Q: The target is the divalent-cation tolerance protein CutA from an Opitutaceae bacterium: MLIATTTVSARADADHLASAAIEQNLAVCAQVEGPIHSHYVWQGRKTAAEEWRVTFKLLQENATALGAYVHSVHPYETPQWLVTETVQVGEKYLSWARAPRSSVNL

The starting antibody Fv, numbered sequentially along each chain, is: VH: QVQLQQSGPELEKPGASVKISCKASGYTFTSSTMNWVKQSHGKSLEWIGLIYPKVGSTSYNQKFRGKATLTVDKSSSTAYMDLLSLTSEDSAVYFCARQDRKTRDFDYWGSGTPVTVSS VL: DIELTQSPAIMSASPGEKVTMTCSASSSINTVHWYQQKSGTSPKRWIYDTSKLASGVPGRFSGSGSGNSYSLTISSVEAEDDATYYCQQYDEFPVTFGSGTKVEIK

Structure prediction before any mutation:
């Protein structure tokens, strides 16, 4: 399984990303956390900003589609998109993650 | 120059449906979120929902779920809102508004579409 | 839902007067945006990110605030400032607006 992360400047945008990923079956879980305080250097200047993080748990076969979706709706010009491989997944959790799911479409 | 041209006034009977259009020009339609807002008779503005034109994904105010449906036609750069099962409470002016990608406020607003539902 | 309460609902001012209107949030938010609407027209972007003036907005306008309390100030009102001003939050869904402050210039 994979863990992917992005950040946004408004909780509303984080909630949309999380909800949409689940509704489209691109992730099995999406978690919103924040506010977080981001510190970085931009164009030679120290910057601090308040953000919300979205963390996705997904199967490897969904990585390309989830990444494409997130980039298509993300408000930032240069969004964070970090994908990590898990070294171990609990057997019951993996079975749950692989179970067939109905679309949330009505 | 960014322009949002909305369809003209609608006069309908209770129980009817209406489809309002918002044609975008002067920017890449698929690059920005489109919002819809209701204004009832000089009262406060109510957010109905938004749509991401590139993928058609939506978020709705729960108050308007089942009342409003948001769609887009990318080929004509047009956003649509369908209002179903009209009542007199739906009489209002309806605006489309483009969302600024960075600041998330509404930087351009449509001309407005008056909808009147007769009793 | 985050409720935005604007005060006063209506105010009158003579040309040259300083006016201040407030937007109070029911819970702490990071930023507020302001729109100007003249009778029979669409709202216009006026002040965004709490304090930044939209293009073409006269320098007599300013915005300030944080947390639960935000304000719009006109340092010296002019006849063209006769309008209704709405505040907005996009911190969380549903997006909400204040009920408006109508400014009438004598």
């Amino acid at each position: 399984m994979l863990i992917a992360t992005t950040t946004v400047s408004a909780r509303a945008d984080a909630d949309h990303l999380a909800s949409a990923a689940i509704e489209q079956n691109l992730a099995v879980c999406a978690q919103v956390e924040g506010p977080i305080h981001s510190h970085y250097v931009w164009q030679g200047r120290k910057t601090a900003a308040e953000e919300w993080r979205v963390t996705f748990k997904l199967l490897q076969e969904n990585a390309t589609a989830l990444g494409a979706y997130v980039h298509s709706v993300h408000p930032y010009e240069t969004p964070q998109w970090l994908v990590t491989e898990t070294v171990q997944v609990g057997e019951k959790y993996l079975s749950w993650a692989r179970a067939p799911r109905s679309s949330v479409n009505l | 120059q960014v322009q949002l041209q909305q369809s003209g006034p609608e006069l309908e009977k209770p129980g009817a449906s209406v489809k309002i259009s918002c044609k975008a020009s002067g920017y890449t339609f698929t690059s920005s979120t489109m919002n819809w807002v209701k204004q009832s008779h000089g009262k406060s503005l109510e957010w109905i929902g938004l749509i991401y034109p590139k993928v058609g994904s939506t978020s709705y105010n729960q108050k308007f779920r089942g009342k409003a449906t948001l769609t887009v036609d990318k080929s004509s750069s047009t956003a649509y809102m369908d209002l179903l099962s009209l009542t007199s409470e739906d009489s209002a002016v309806y605006f489309c508004a483009r969302q600024d990608r960075k600041t998330r406020d509404f930087d351009y607003w449509g001309s407005g579409t008056p909808v009147t539902v007769s009793s | 839902d985050i409720e935005l309460t604007q005060s006063p609902a209506i105010m009158s001012a003579s040309p040259g007067e300083k006016v201040t209107m407030t937007c109070s949030a029911s819970s702490s938010i990071n930023t507020v945006h302001w729109y100007q609407q003249k009778s029979g027209t669409s709202p216009k972007r006026w002040i965004y990110d709490t304090s930044k003036l939209a293009s073409g907005v006269p320098g007599r306008f300013s915005g300030s605030g944080s947390g639960n309390s935000y304000s719009l100030t006109i340092s010296s009102v002019e006849a063209e400032d006769d309008a209704t001003y709405y505040c907005q939050q996009y911190d969380e869904f549903p997006v909400t607006f204040g009920s408006g402050t109508k400014v009438e210039i004598k």

A: Every structure and binding effect described here is a computed prediction, not a measurement.

Q: Does heavy p.Tyr52Gly undermine the starting design's predicted binding?

A: Yes, severely. Heavy Tyr52, in CDR-H2, rests against target His16 and Val73. Glycine leaves no side chain to span those helical residues, which may be why no reliable complex emerges.

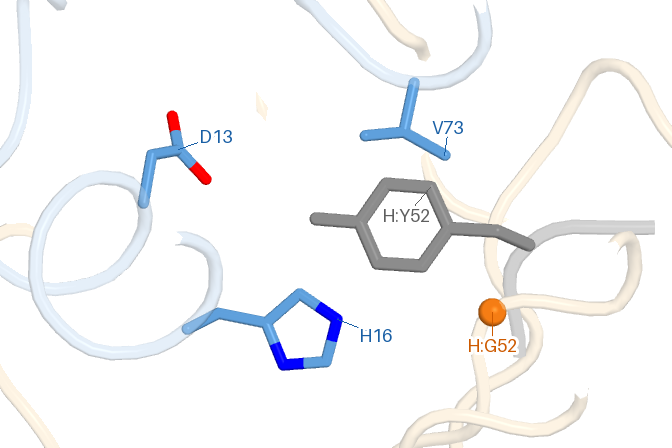
Heavy p.Tyr52Gly beside target Asp13, His16 and Val73, with the old side chain gray, the new residue orange and the target's residues blue. The close-ups each come from a single predicted structure, whose polar contacts are dashed; the description keeps to bonds found in a majority of the models.

Q: Following light p.Glu92Thr, how does predicted binding compare with the current lead, still the starting design?

A: It is worse. Light Glu92, in CDR-L3, forms a salt bridge with target Arg11. Short, neutral threonine only grazes Arg11 and Ala12, and light Tyr90 loses its contact with target Ala10. Both charge and reach probably matter.

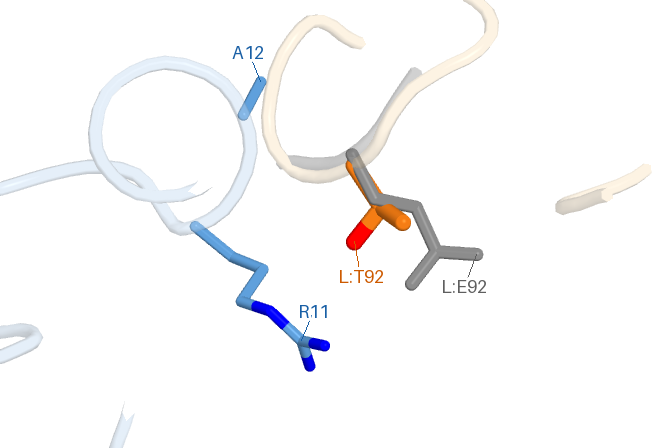
Light p.Glu92Thr beside target Arg11 and Ala12.

Q: Does light p.Tyr90Leu reduce the modelled hold on the target?

A: Yes, greatly. Light Tyr90, also in CDR-L3, lies against target Ala10, Ala12 and Asp13 and hydrogen-bonds to Asp13. Leucine has neither the flat ring nor the hydroxyl, and the mutant finds no dependable placement, suggesting that hydrophobicity alone is insufficient.

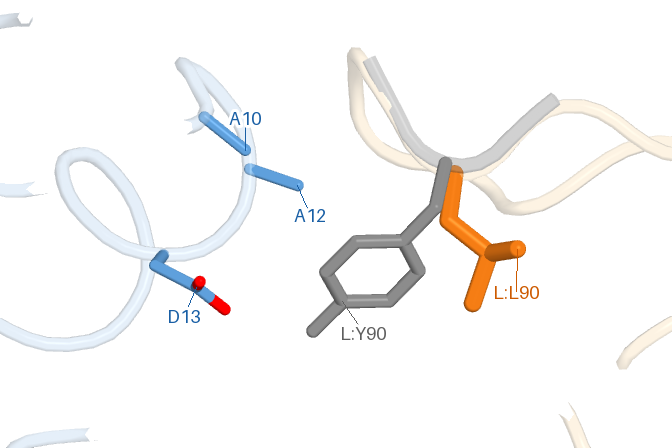
Light p.Tyr90Leu beside target Ala10, Ala12 and Asp13.

Q: Is heavy p.Arg104His expected to keep, gain or lose binding?

A: It is likely to lose a great deal. Heavy Arg104, in CDR-H3, makes a salt bridge with target Asp13 and leans on Pro75. Histidine is shorter and mostly uncharged, so it probably cannot sustain that pairing, and the binding mode becomes uncertain.

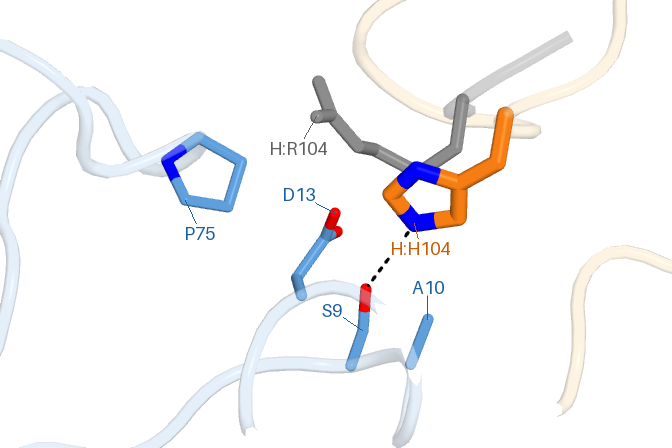
Heavy p.Arg104His beside target Ser9, Ala10, Asp13 and Pro75.

Q: Is heavy p.Arg104Tyr predicted to be better, worse or the same as the current lead?

A: Far worse, with no trustworthy pose. Tyrosine could in principle stack on target Pro75, but it offers Asp13 no positive charge. Together with the histidine mutant, this suggests that bulk cannot replace the salt bridge.

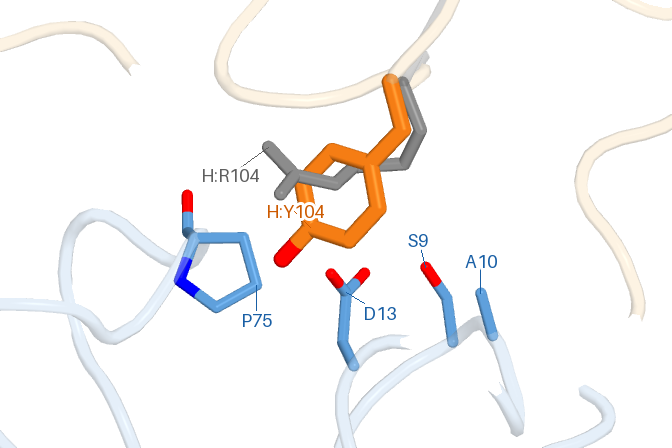
Heavy p.Arg104Tyr, overlaid on the earlier design's pose, beside target Ser9, Ala10, Asp13 and Pro75.

Q: Which direction does predicted binding move with heavy p.Arg104Tyr/light p.Phe93Glu?

A: Steeply downward, leaving no credible complex. Besides removing the salt bridge, this puts a charge in CDR-L3 where light Phe93 covers target Ala12 and His16. The heavy mutation is already very damaging alone, so the glutamate's own effect is unknown.

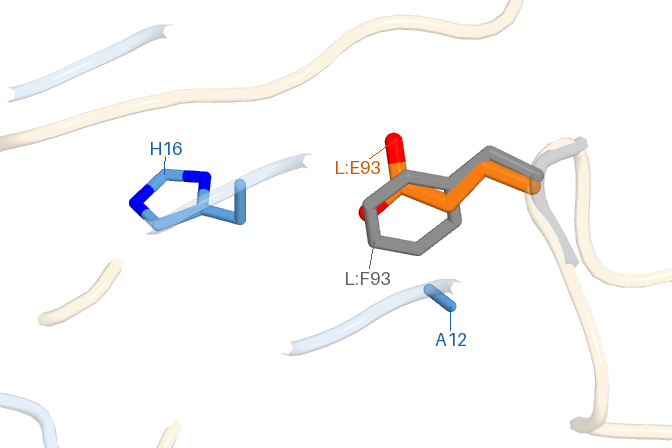
Light p.Phe93Glu, overlaid on the earlier design's pose, beside target Ala12 and His16.

Q: Does heavy p.Tyr52Phe/light p.Glu92Gly undermine the current lead's modelled binding?

A: Yes, badly, and the Fv cannot be placed with confidence. Phenylalanine keeps the ring that meets target His16 and Val73 but drops the hydroxyl. Glycine removes the salt bridge to target Arg11 and may loosen CDR-L3. Either mutation could be responsible.

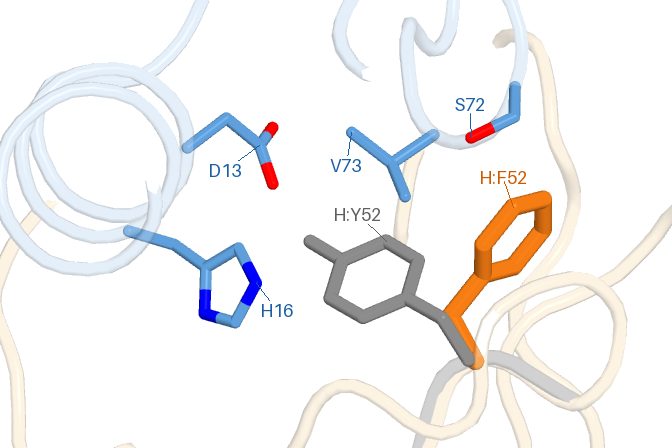
Heavy p.Tyr52Phe, overlaid on the earlier design's pose, beside target Asp13, His16, Ser72 and Val73.

Q: Following heavy p.Val55Glu/p.Ser57Thr, how does predicted binding compare?

A: It is better, and this mutant becomes the current lead. In CDR-H2, heavy Val55 contacts only target Tyr69, whereas glutamate also reaches Val73 and hydrogen-bonds to Ser72. Heavy Thr57 keeps serine's hydrogen bond to target His16, trading the bond and packing with Tyr69 for contacts with Ala20 and Gln24. Heavy Lys54 no longer rests on target Ser72. Wider coverage of these helices plausibly explains the gain, though neither mutation can be credited separately.

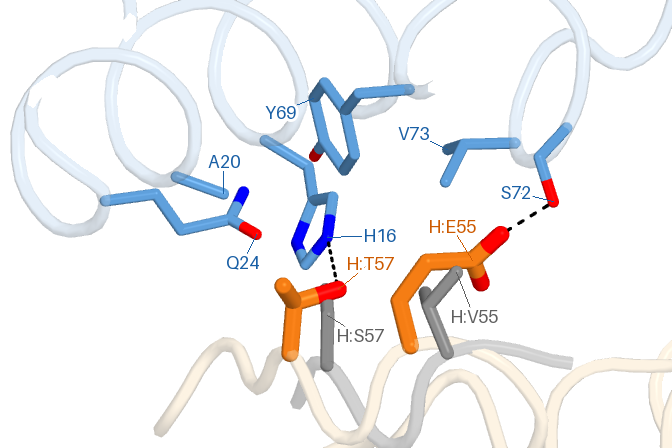
Heavy p.Val55Glu/p.Ser57Thr beside target His16, Ala20, Gln24, Tyr69, Ser72 and Val73.

Q: Does heavy p.Tyr52Glu/light p.Tyr90Glu reduce the computed hold?

A: Yes, drastically, with no reliable pose. The rings that meet target His16 and Val73 on one side, and Ala10, Ala12 and Asp13 on the other, both become acids. Light Glu90 might also repel Asp13, but the two effects cannot be separated.

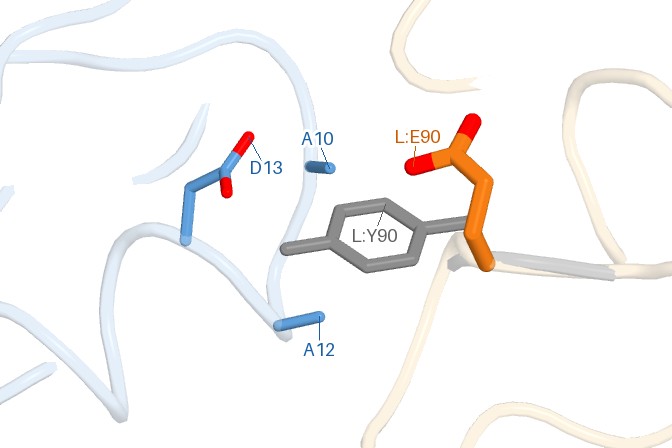
Light p.Tyr90Glu, overlaid on the earlier design's pose, beside target Ala10, Ala12 and Asp13.

Q: Is heavy p.Thr58Ile expected to keep, gain or lose binding?

A: It is likely to gain, and it joins heavy Glu55 and Thr57 in the current lead. Both threonine and isoleucine at this CDR-H2 position merely brush target His16, so the contacts do not explain the improvement.

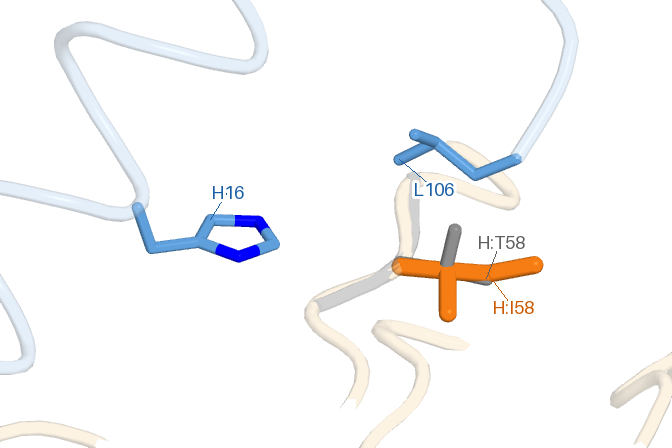
Heavy p.Thr58Ile beside target His16 and Leu106.

Q: Is heavy p.Arg104Tyr/light p.Phe93Tyr predicted to be better, worse or the same?

A: Far worse, without a settled pose. Light Tyr93 retains a ring for target Ala12 and His16, but the salt bridge to Asp13 is again removed. That loss probably suffices, leaving the added hydroxyl's effect unresolved.

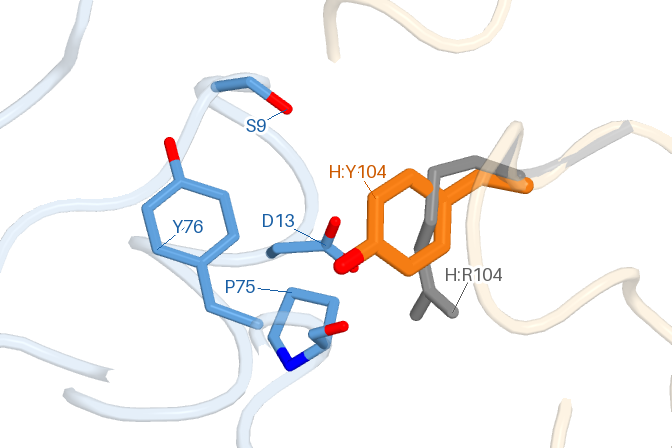
Heavy p.Arg104Tyr, overlaid on the earlier design's pose, beside target Ser9, Asp13, Pro75 and Tyr76.

Q: Which direction does predicted binding move with heavy p.Thr57Ser/light p.Phe93Val?

A: Sharply downward, and no convincing complex forms. In the current lead, heavy Thr57 hydrogen-bonds to target His16 and sits against Ala20 and Tyr69. Serine is accommodated there in the starting design, so suspicion falls on light Val93, which offers target Ala12 and His16 less surface than phenylalanine. Neither mutation is isolated, however.

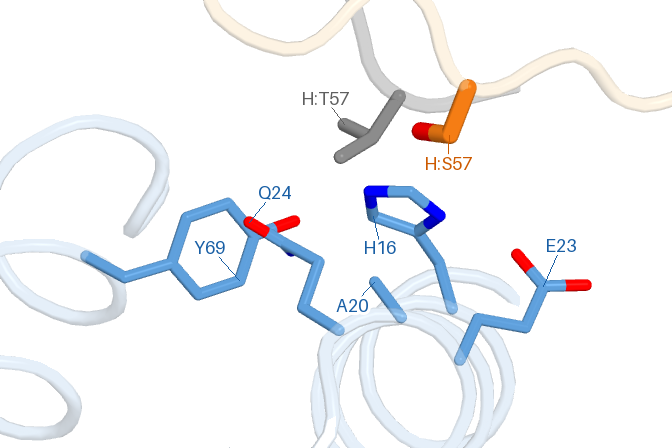
Heavy p.Thr57Ser beside target His16, Ala20, Glu23, Gln24 and Tyr69.

Q: Does heavy p.Glu55Leu undermine the current lead's predicted binding?

A: Yes, greatly, and the pose becomes unreliable. Heavy Glu55 lies along target Tyr69, Ser72 and Val73 and hydrogen-bonds to Ser72, which leucine's side chain cannot do. Since valine supports a pose in the starting design without that bond, leucine's shape or its changed neighbours may also matter.

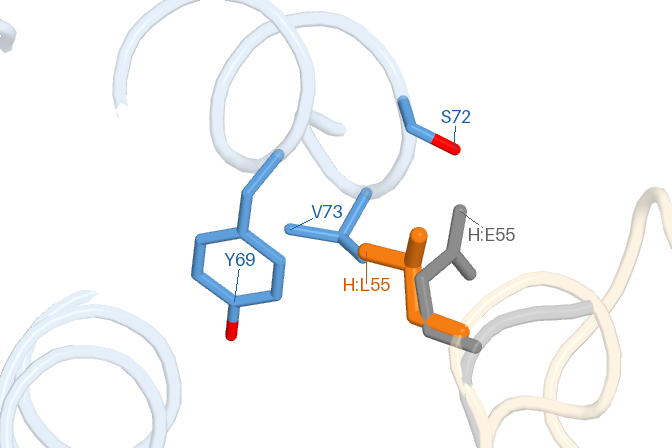
Heavy p.Glu55Leu, overlaid on the earlier design's pose, beside target Tyr69, Ser72 and Val73.

Q: Following heavy p.Tyr52Asn/p.Arg101Thr, how does modelled binding compare?

A: It is far worse, with no dependable placement. Asparagine removes the ring against target His16 and Val73. In CDR-H3, heavy Arg101 hydrogen-bonds to the backbone of target Ser72 and His74, which threonine is probably too short to reach. Each mutation's share is unknown.

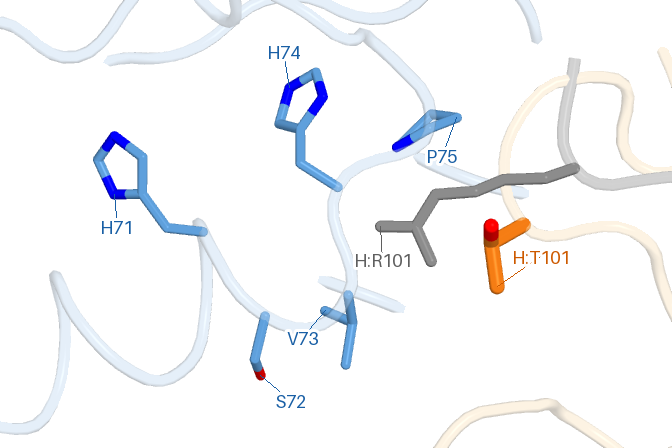
Heavy p.Arg101Thr beside target His71, Ser72, Val73, His74 and Pro75.

Q: Does heavy p.Tyr52Phe/p.Ile58Val reduce the predicted hold?

A: Yes, by a wide margin. Heavy Phe52 still meets target His16 and Val73, and heavy Val58 grazes target His16 and Glu23, while heavy Arg104 loses its packing on target Pro75. These small shifts do not readily explain so large a drop. Both mutants carrying heavy Phe52 fare badly, hinting that the hydroxyl matters, but each has a second mutation.

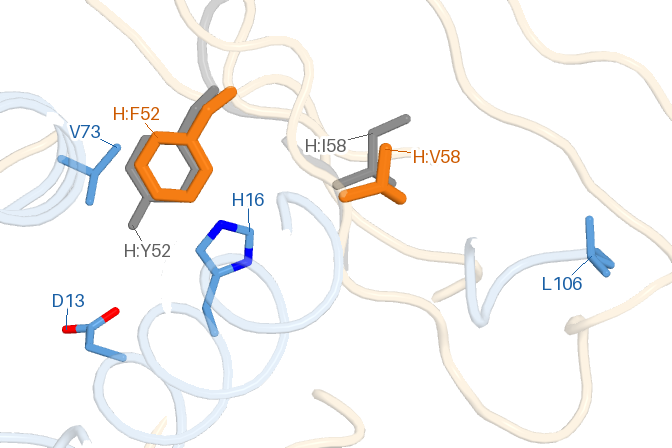
Heavy p.Tyr52Phe/p.Ile58Val beside target Asp13, His16, Val73 and Leu106.

Q: Which design is best overall?

A: The one carrying heavy p.Val55Glu/p.Ser57Thr/p.Thr58Ile, predicted to bind far better than the starting design, with a confidently modelled interface: VH: QVQLQQSGPELEKPGASVKISCKASGYTFTSSTMNWVKQSHGKSLEWIGLIYPKEGTISYNQKFRGKATLTVDKSSSTAYMDLLSLTSEDSAVYFCARQDRKTRDFDYWGSGTPVTVSS VL: DIELTQSPAIMSASPGEKVTMTCSASSSINTVHWYQQKSGTSPKRWIYDTSKLASGVPGRFSGSGSGNSYSLTISSVEAEDDATYYCQQYDEFPVTFGSGTKVEIK

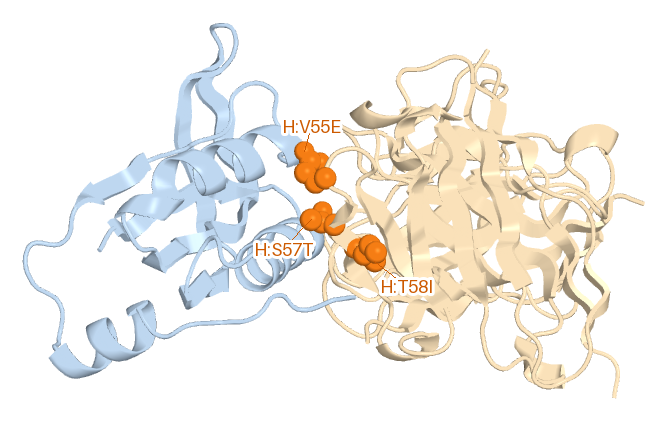
The whole final complex, with the target pale blue, the binder pale orange and the side chains that differ from the start as orange spheres.

Q: What does this target want from a binder?

A: The predictions favor meeting target Asp13 with a long positive side chain, heavy Arg104, and with the ring and hydroxyl of light Tyr90. They favor aromatic cover around target His16, from heavy Tyr52 and, less certainly, light Phe93, alongside hydrogen bonds from heavy Thr57 and Ser59.

Near target Tyr69, Ser72 and Val73, they favor heavy Glu55, which both packs and accepts a hydrogen bond, with heavy Arg101 reaching the target backbone. Light Glu92 is preferred to threonine beside target Arg11, although in the final model it packs there without a salt bridge. Heavy Ile58 is favored for reasons the contacts leave unclear.

They disfavor uncharged replacements for heavy Arg104, stripping the ring from either tyrosine, and leucine at heavy position 55. Even phenylalanine for heavy Tyr52 warrants caution.